The target was a Nitrososphaerota protein with the ligand-binding domain of an AsnC/Lrp transcription regulator: MQVAYALLTVEPGHEEETLAELKRIENVKETYRVYGVYDIVVRIEAENHEKLRAIISKIRHIQRIRSTTTLIVWE

The starting binder was a nanobody: DVQLVESGGGLVQAGGSLGLSCAASGTDISKGFVGWYRQAPGKQREMVATSLSEGVAVYADSAKGRFTISRDNAKNTVYLQMNSLKPEDTAVYYCNYQLLRPGGPPQVYWGQGTQVTVSS

Computed backbone of the complex, before any changes:
């Protein structure tokens, strides 16, 4: 099991629609709006690195996301 | 009532080290993100470090390699170890707690701040 956080910035005014899209992605376990330099944080749980990379790729293709920073959780 | 109480600020020479702590009450910090922001005179408040969970944190570029955030959920406390301090680090440092809500914006709480002054 691989765990990661994706820290996202989103076009202003599009946060709720982006949250809705994120919630439809399999393996996105938690989604939060946050204060500060990022707009949204998601927690991802994937079986392996290949699946984790695929999920991150799906997130990066969401139109209103301006940037994605990924933090891998190490055991 | 949620309260955040910072401590550990002070005057330190450039190159020195300083440890900040923030004790939270009226909430359980394990339910959210905790971190440190700073504001220098004439500048906007900026993120320094945010702890997402024990062992997981994000840092501003200016802090990477010099500052370490940690949290102790059992003590309801967050820490910032600052090493290799520079005059540019001079600012009021604020503890920040974000109580995360699945269906909306977080509830955000701030401490009153602690002054850090780095002399050359």
């Amino acid at each position: 099991m691989q765990v990661a956080y994706a820290l996202l910035t989103v076009e202003p005014g599009h946060e709720e629609e982006t949250l809705a899209e994120l919630k439809r992605i399999e393996n996105v376990k938690e989604t939060y709006r946050v204060y500060g330099v990022y707009d949204i944080v998601v927690r991802i749980e994937a079986e392996n690195h290949e699946k984790l990379r695929a999920i991150i790729s799906k997130i990066r293709h969401i139109q209103r996301i301006r940037s994605t920073t990924t933090l891998i959780v190490w055991e | 009532d949620v309260q955040l109480v910072e401590s550990g600020g002070g005057l330190v020479q450039a190159g020195g080290s300083l440890g900040l702590s923030c004790a939270a009450s009226g909430t359980d910090i394990s339910k959210g993100f905790v971190g440190w922001y700073r504001q220098a005179p004439g500048k906007q408040r900026e993120m320094v470090a945010t702890s997402l969970s024990e062992g997981v944190a994000v840092y501003a570029d200016s802090a990477k390699g010099r500052f370490t955030i940690s949290r102790d959920n059992a003590k309801n406390t967050v820490y910032l170890q600052m090493n290799s301090l520079k005059p540019e680090d001079t600012a009021v440092y604020y503890c920040n707690y974000q109580l995360l809500r699945p269906g909306g914006p977080p509830q955000v709480y701030w401490g009153q701040g602690t002054q850090v002054t780095v002399s050359s």

The site was largely strands and loops, rich in aromatic and aliphatic side chains. The nanobody's CDR2 lay against target Tyr5, Leu7, Tyr38 and Val73, and its CDR1 reached Val34 and Val41. CDR3 followed the target from Tyr32 to Tyr35, with framework residues adding contacts at Tyr35 and Val37.

All structures and outcomes here were predicted, and none was tested experimentally. Residues are numbered sequentially along each chain, not by an antibody scheme. Each candidate carried substitutions in the nanobody and was compared with the reference, the best design up to that point.

## Candidate 1: F33M + Q98V

F33M + Q98V was strongly disfavored by the calculation. In the reference, Phe33 of CDR1 rested on target Val34 and Val41, while Gln98 of CDR3 lay against target Tyr35 and hydrogen-bonded to its backbone. Valine's side chain cannot make that bond, and methionine replaces a rigid ring with a flexible chain. Either could have mattered, but the candidate had no reliable placement on the target to inspect.

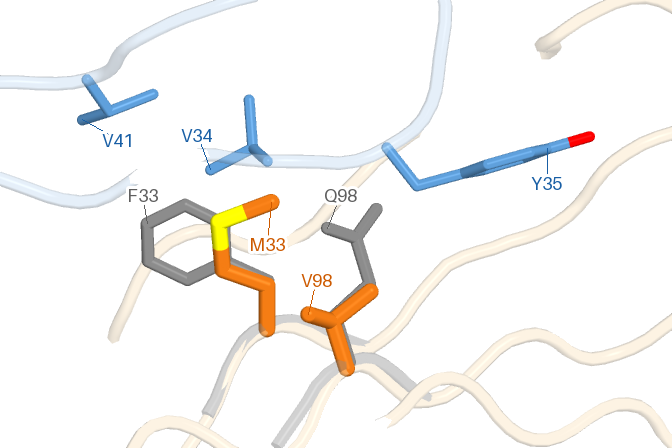
F33M + Q98V laid onto the reference pose near target Val34, Tyr35 and Val41, with old side chains gray, new ones orange and target residues blue. These views use one predicted model apiece and draw its polar contacts as dashes; a bond that most other predictions lack is treated as absent in the text.

## Candidate 2: A57I + L100W + P105E

The predicted effect of A57I + L100W + P105E was strongly negative. Leu100 had sat against target Tyr32, whereas Ala57 and Pro105 only grazed target Leu71 and Arg33. Tryptophan may have been too bulky, or losing proline may have loosened CDR3. With the complex left uncertain, the causes could not be separated.

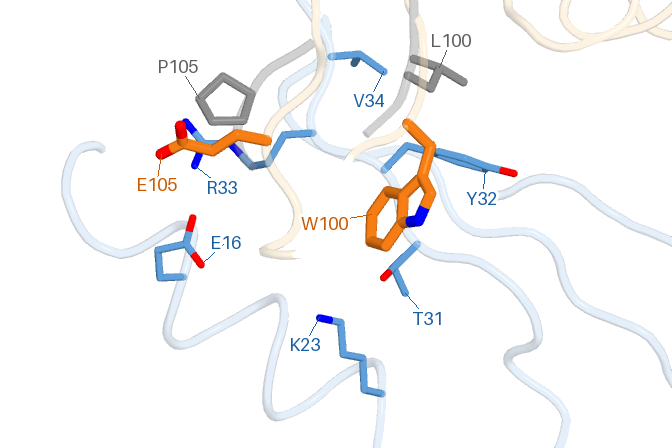
L100W and P105E near target Tyr32, Arg33 and Val34.

## Candidate 3: L52I + Q98H

L52I + Q98H was expected to hurt badly, and no dependable binding geometry emerged. Leu52 in CDR2 had leaned on target Tyr5, and isoleucine branches closer to the backbone, presenting a different shape to that ring. Histidine is polar, but may not reproduce the reach of Gln98 toward the backbone of target Tyr35.

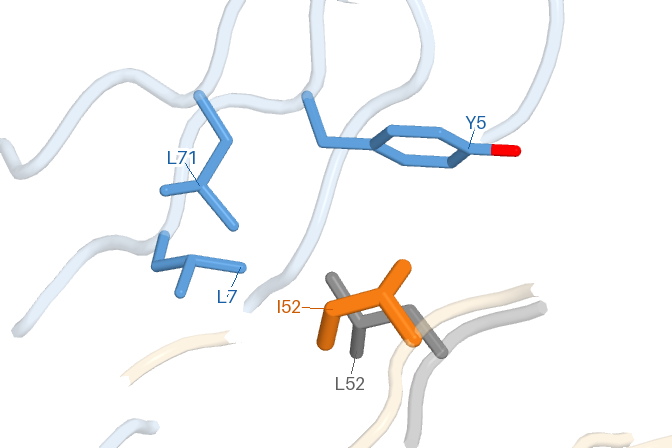
L52I beside target Tyr5, Leu7 and Leu71.

## Candidate 4: S53A + N96K

S53A + N96K was computed to be highly unfavorable. Ser53 had only brushed target Tyr5, and Asn96 target Tyr35, yet the calculation no longer settled on a pose. Such light contacts do not explain the result, though a long, charged lysine might fit poorly beside the nanobody residues surrounding Tyr35.

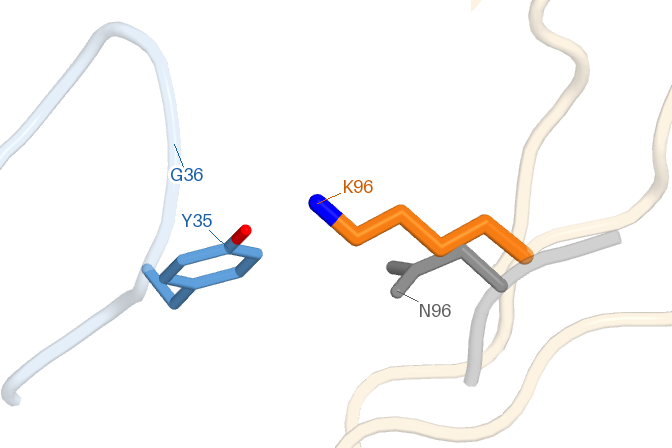
N96K near target Tyr35 and Gly36.

## Candidate 5: G104S + P106A

G104S + P106A was favored by the calculation and became the reference. Pro106 in CDR3 had rested against target Arg33 and Val34, while Ala106 instead formed a backbone-to-backbone hydrogen bond with Arg33. Proline lacks the amide hydrogen that alanine can donate, so the exchange plausibly let the loop pair with the target's strand.

Ser104, like the glycine before it, only skimmed Arg33, and nanobody Leu52 gained contact with target Leu71. The new bond was an appealing explanation, but neither substitution was tested alone.

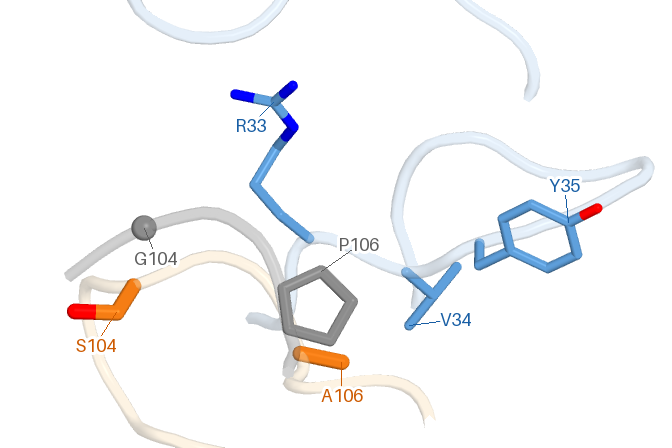
P106A and G104S alongside target Arg33, Val34 and Tyr35.

## Candidate 6: Q98W + V108M

Q98W + V108M had a large negative predicted effect, leaving no trustworthy model of the complex. Both original CDR3 residues had pressed against target Tyr35, as had framework Tyr37 and Trp110. Larger side chains may have overfilled that space and disrupted glutamine's hydrogen bond.

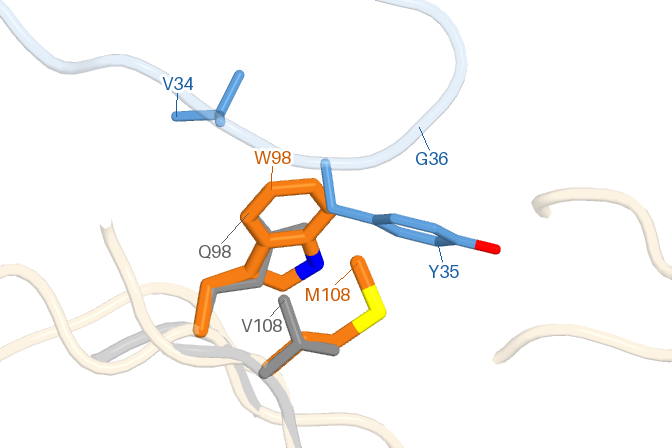
Q98W + V108M laid onto the reference pose near target Val34, Tyr35 and Gly36.

## Candidate 7: L100Q + R101K

The calculation strongly disfavored L100Q + R101K and could not place the candidate with confidence. Leu100 had offered target Tyr32 a nonpolar surface, while Arg101 had barely reached it. Since lysine preserves the positive charge, the polar glutamine was the likelier problem.

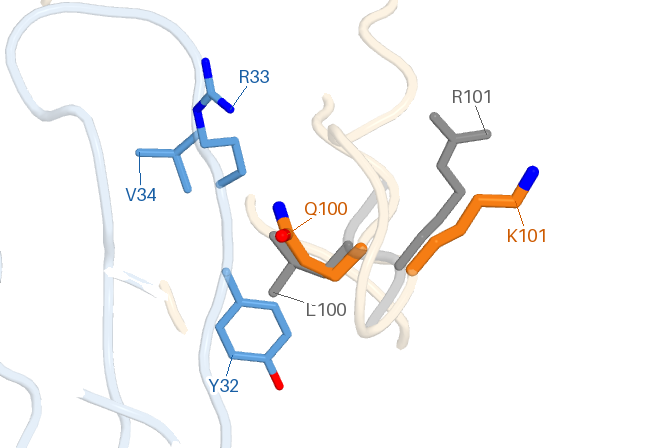
L100Q + R101K near target Tyr32, Arg33 and Val34.

## Candidate 8: F33W + N96E

F33W + N96E was expected to hurt substantially. Trp33 retained the contacts with target Val34 and Val41 and extended to Leu7, and nanobody Pro105 picked up target Tyr35. However, nanobody Val58 lost target Leu7 and Tyr38, framework Tyr37 lost Tyr35, and Glu96 did not keep asparagine's light touch there. The larger ring may have displaced its neighbors, although the new charge could also have disturbed the fit.

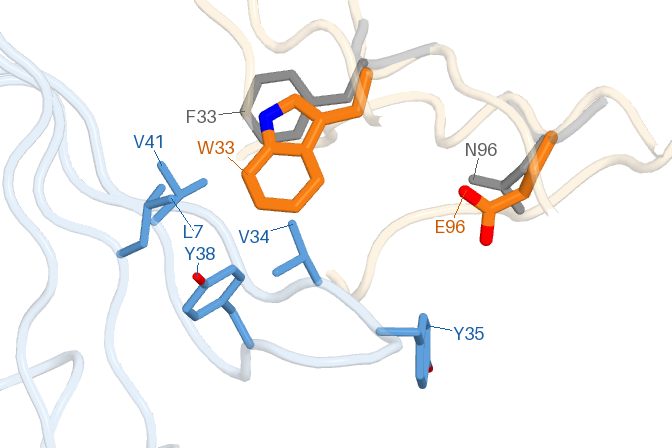
F33W + N96E with target Leu7, Val34, Tyr35, Tyr38 and Val41.

## Candidate 9: L52I + V56A + P105H

L52I + V56A + P105H was computed to be very unfavorable. Ile52 kept target Tyr5 but lost Leu71. Val56 had covered target Tyr5, Leu71 and Val73, whereas the shorter alanine merely grazed the last two. In CDR3, His105 maintained proline's contact with target Arg33 and added a hydrogen bond. Thinner hydrophobic packing under CDR2 probably outweighed anything that bond offered.

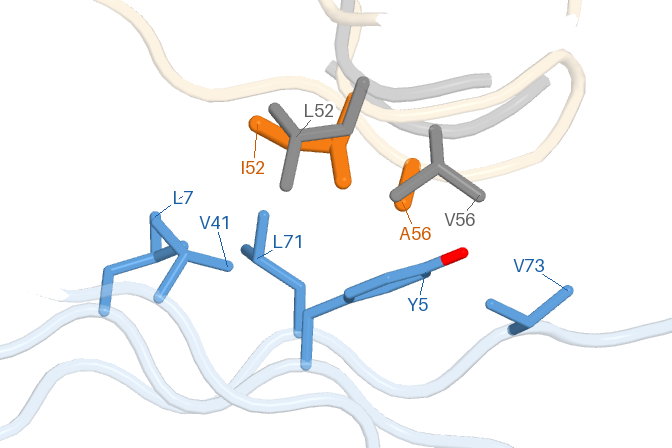
L52I and V56A facing target Tyr5, Leu71 and Val73.

## Candidate 10: L100V + P102E

The predicted effect of L100V + P102E was about neutral, and the reference stayed. Val100 still met target Tyr32, suggesting that a smaller aliphatic residue could serve there. Pro102 had only skimmed Tyr32, while Glu102 hydrogen-bonded to target Thr31 at both side chain and backbone. Nanobody Phe33 also gained Tyr32, but Leu52 lost target Leu71 and Pro105 lost Arg33, so gains and losses may have canceled.

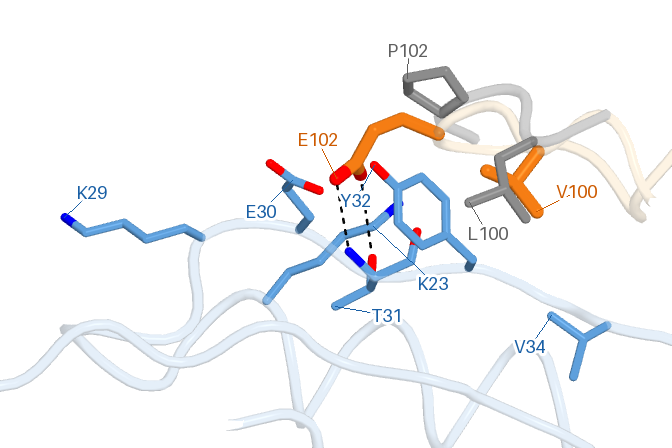
P102E and L100V near target Thr31 and Tyr32.

## Candidate 11: F33L + V58K

F33L + V58K was heavily disfavored by the calculation. Leu33 held on to target Val34 but fell short of Val41. Lys58 lay against target Leu7 and Tyr38, as valine had, and nanobody Ser53 gained packing with Tyr5. Putting a charge on that nonpolar patch could be costly even with the contacts preserved, though this pair did not isolate the effect.

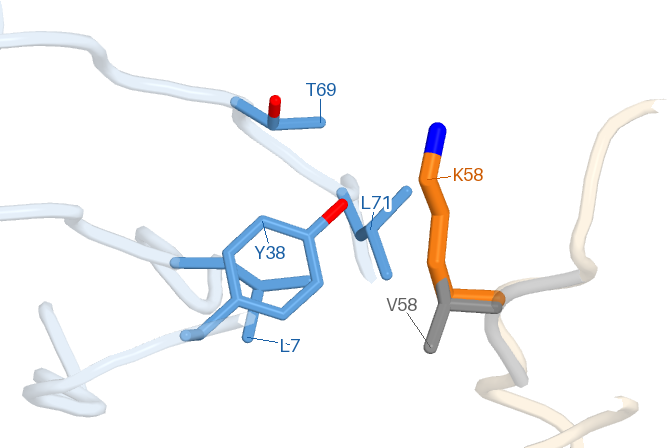
V58K beside target Leu7 and Tyr38.

## Candidate 12: S53E + A57S

S53E + A57S was expected to help, and both substitutions were carried into the new reference. Where Ser53 had scarcely touched target Tyr5, Glu53 packed against it, hydrogen-bonded to it and formed a salt bridge with target Arg43. Glutamate suits this spot because its methylene groups can lie along a ring while its carboxylate reaches polar partners. Ser57 stayed in marginal contact with target Leu71, making Glu53 the more likely contributor.

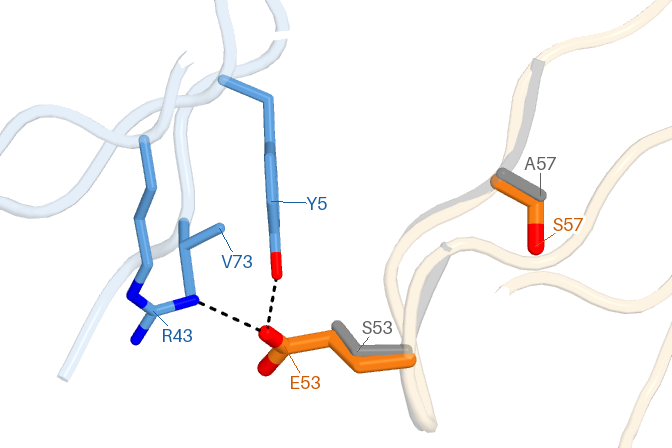
S53E + A57S with target Tyr5, Arg43 and Val73.

## Candidate 13: R101I + S104Q

R101I + S104Q was computed to make little difference and was not kept. Arg101 and Ser104 had just brushed target Tyr32 and Arg33, respectively, and neither replacement made a lasting contact. These CDR3 positions seemed to contribute little directly.

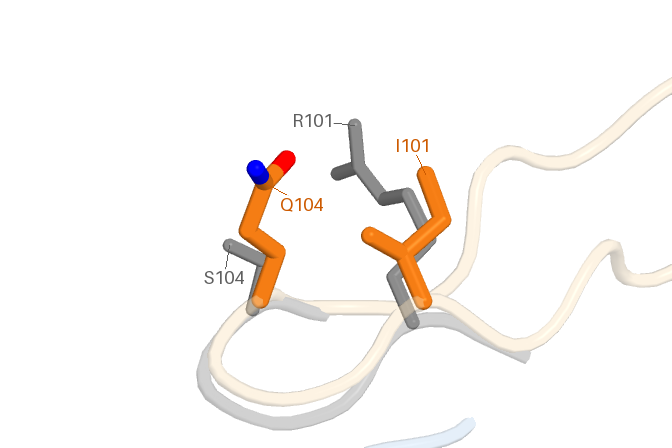
R101I + S104Q, with no target residue close enough to be drawn.

## Candidate 14: E53A + E54P

For E53A + E54P, the predicted effect was negative. Ala53 gave up the salt bridge to target Arg43 and the hydrogen bond to Tyr5, retaining only a faint touch on the ring. Position 54 had no persistent target contact before or after. This supported a role for Glu53, although proline might also have strained CDR2.

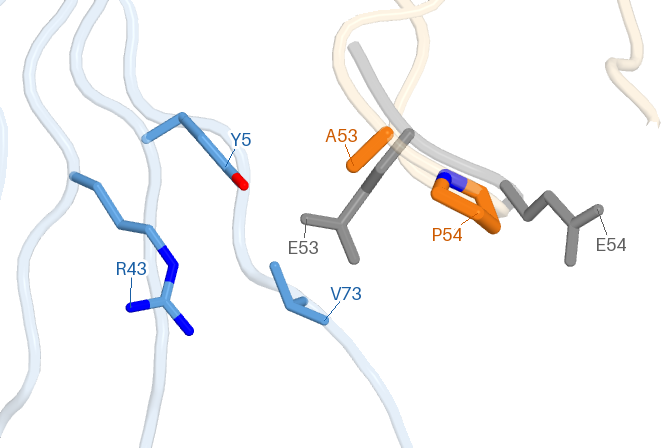
E53A + E54P near target Tyr5, Arg43 and Val73.

## Candidate 15: P102L + P105Y

P102L + P105Y was computed to be unfavorable. Leu102 lay against target Glu30, where proline had only grazed Tyr32. Tyr105 preserved the packing on target Arg33 and added a hydrogen bond. These contacts did not account for the decline, but removing two prolines may have made CDR3 less well ordered.

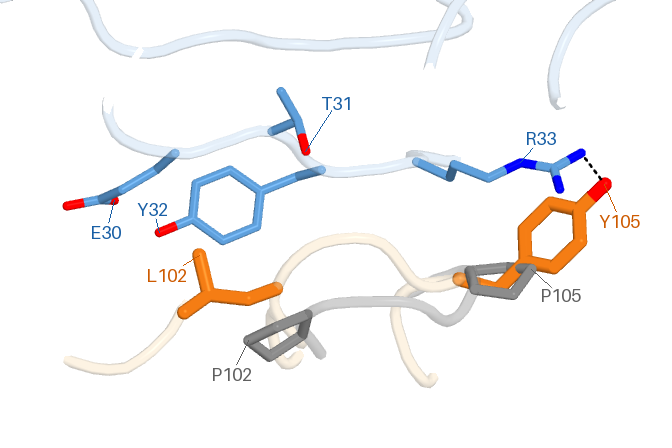
P105Y and P102L along target Glu30, Thr31, Tyr32 and Arg33.

## Candidate 16: K31R + F33L + G103R

The calculation favored K31R + F33L + G103R, which became the reference. Position 31 in CDR1 and position 103 in CDR3 made no stable target contact before or after, and Leu33 again kept target Val34 while losing Val41. The contacts left the gain unexplained. Leucine was evidently acceptable at position 33 in this setting, which pointed toward Lys58 as the trouble in candidate 11.

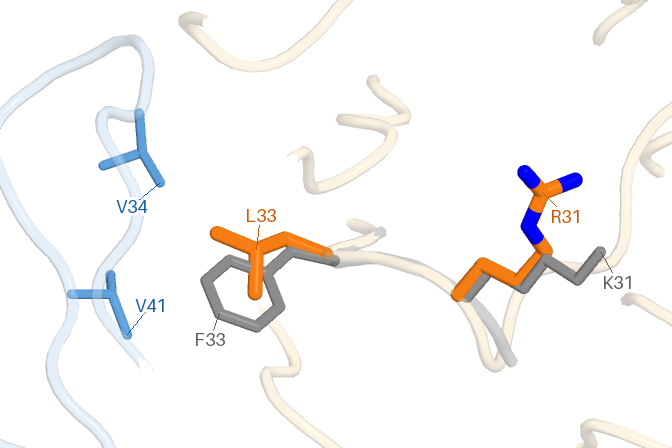
F33L and K31R with target Val34 and Val41.

## Candidate 17: R101K + P102E

R101K + P102E was expected neither to help nor to hurt, so the reference was unchanged. Both positions remained in glancing contact around target Thr31 and Tyr32, and Glu102 did not repeat its earlier hydrogen bonds. That Lys101 was tolerated here strengthened the suspicion that Gln100 had been the liability in candidate 7.

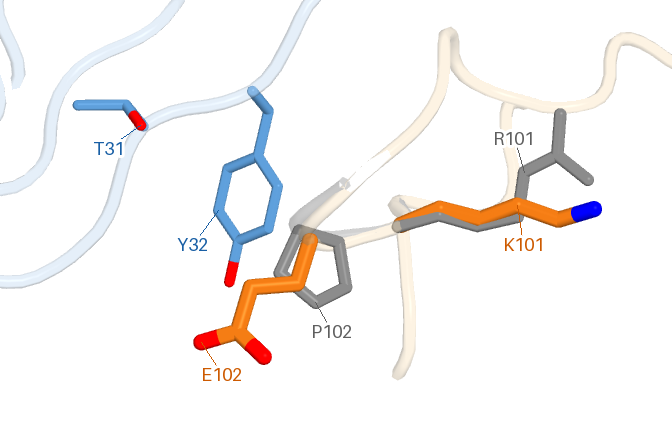
P102E and R101K near target Thr31 and Tyr32.

## Candidate 18: E53A + V108P

E53A + V108P was disfavored by the calculation. Pro108 still sat against target Tyr35, as valine had. Ala53 lost glutamate's polar links to target Tyr5 and Arg43, along with its packing on Tyr5 and Val73. A second decline with a different partner substitution reinforced the case for Glu53.

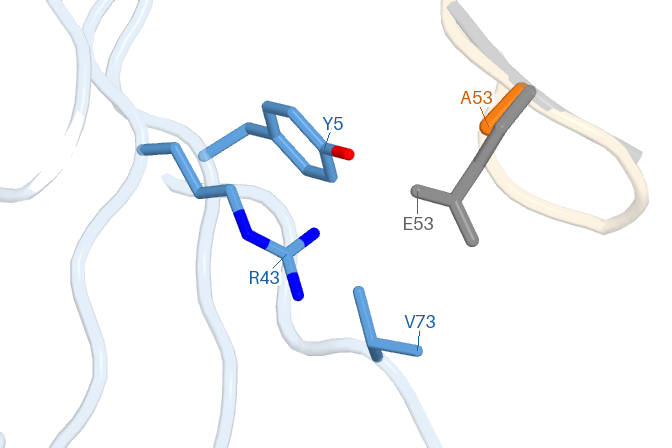
E53A facing target Tyr5, Arg43 and Val73.

## The resulting design

The best design was candidate 16, carrying K31R + F33L + S53E + A57S + G103R + G104S + P106A. Its interface was modelled with confidence and predicted to be far better than the starting one.

Its sequence was: DVQLVESGGGLVQAGGSLGLSCAASGTDISRGLVGWYRQAPGKQREMVATSLEEGVSVYADSAKGRFTISRDNAKNTVYLQMNSLKPEDTAVYYCNYQLLRPRSPAQVYWGQGTQVTVSS

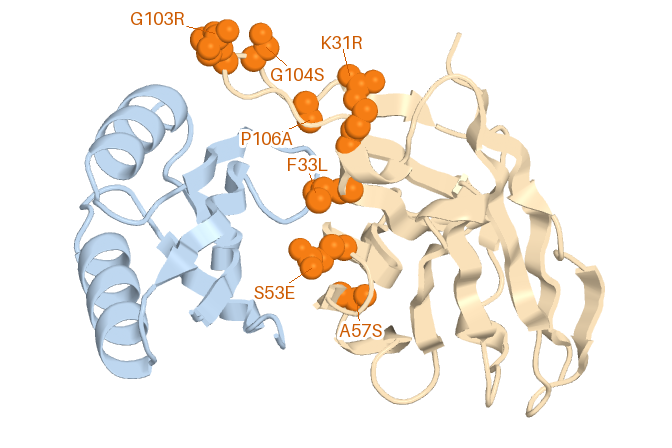
The whole final complex, with the target pale blue, the nanobody pale orange and side chains that differ from the start as orange spheres.

## What the target wants

In CDR2, the predictions favored hydrophobic coverage with a well-placed acid. Nanobody Leu52 and Val56 covered target Tyr5 and Leu71, and Val58 met Leu7 and Tyr38. Glu53 added a hydrogen bond to Tyr5 and a salt bridge to Arg43. Candidates with isoleucine at 52, alanine at 53 or 56, or lysine at 58 were all disfavored.

Around target Tyr35, they favored keeping nanobody Gln98 and its hydrogen bond to the backbone, together with Tyr37, Val108 and Trp110, while Met47 covered neighboring target Val37. Every candidate that replaced Gln98 or put a charge at position 96 fared far worse, though always with another substitution present.

Elsewhere, the preference was for moderately sized nonpolar side chains: leucine or phenylalanine at nanobody position 33 against target Val34, and leucine or valine at 100 against Tyr32. Tryptophan at either position, methionine at 33 and glutamine at 100 appeared only in strongly disfavored candidates. Beside target Arg33, the predictions favored keeping Pro105 and having alanine at 106, whose backbone could pair with the target's. Extra side-chain hydrogen bonds from positions 102 and 105 brought no net predicted gain in the combinations tried.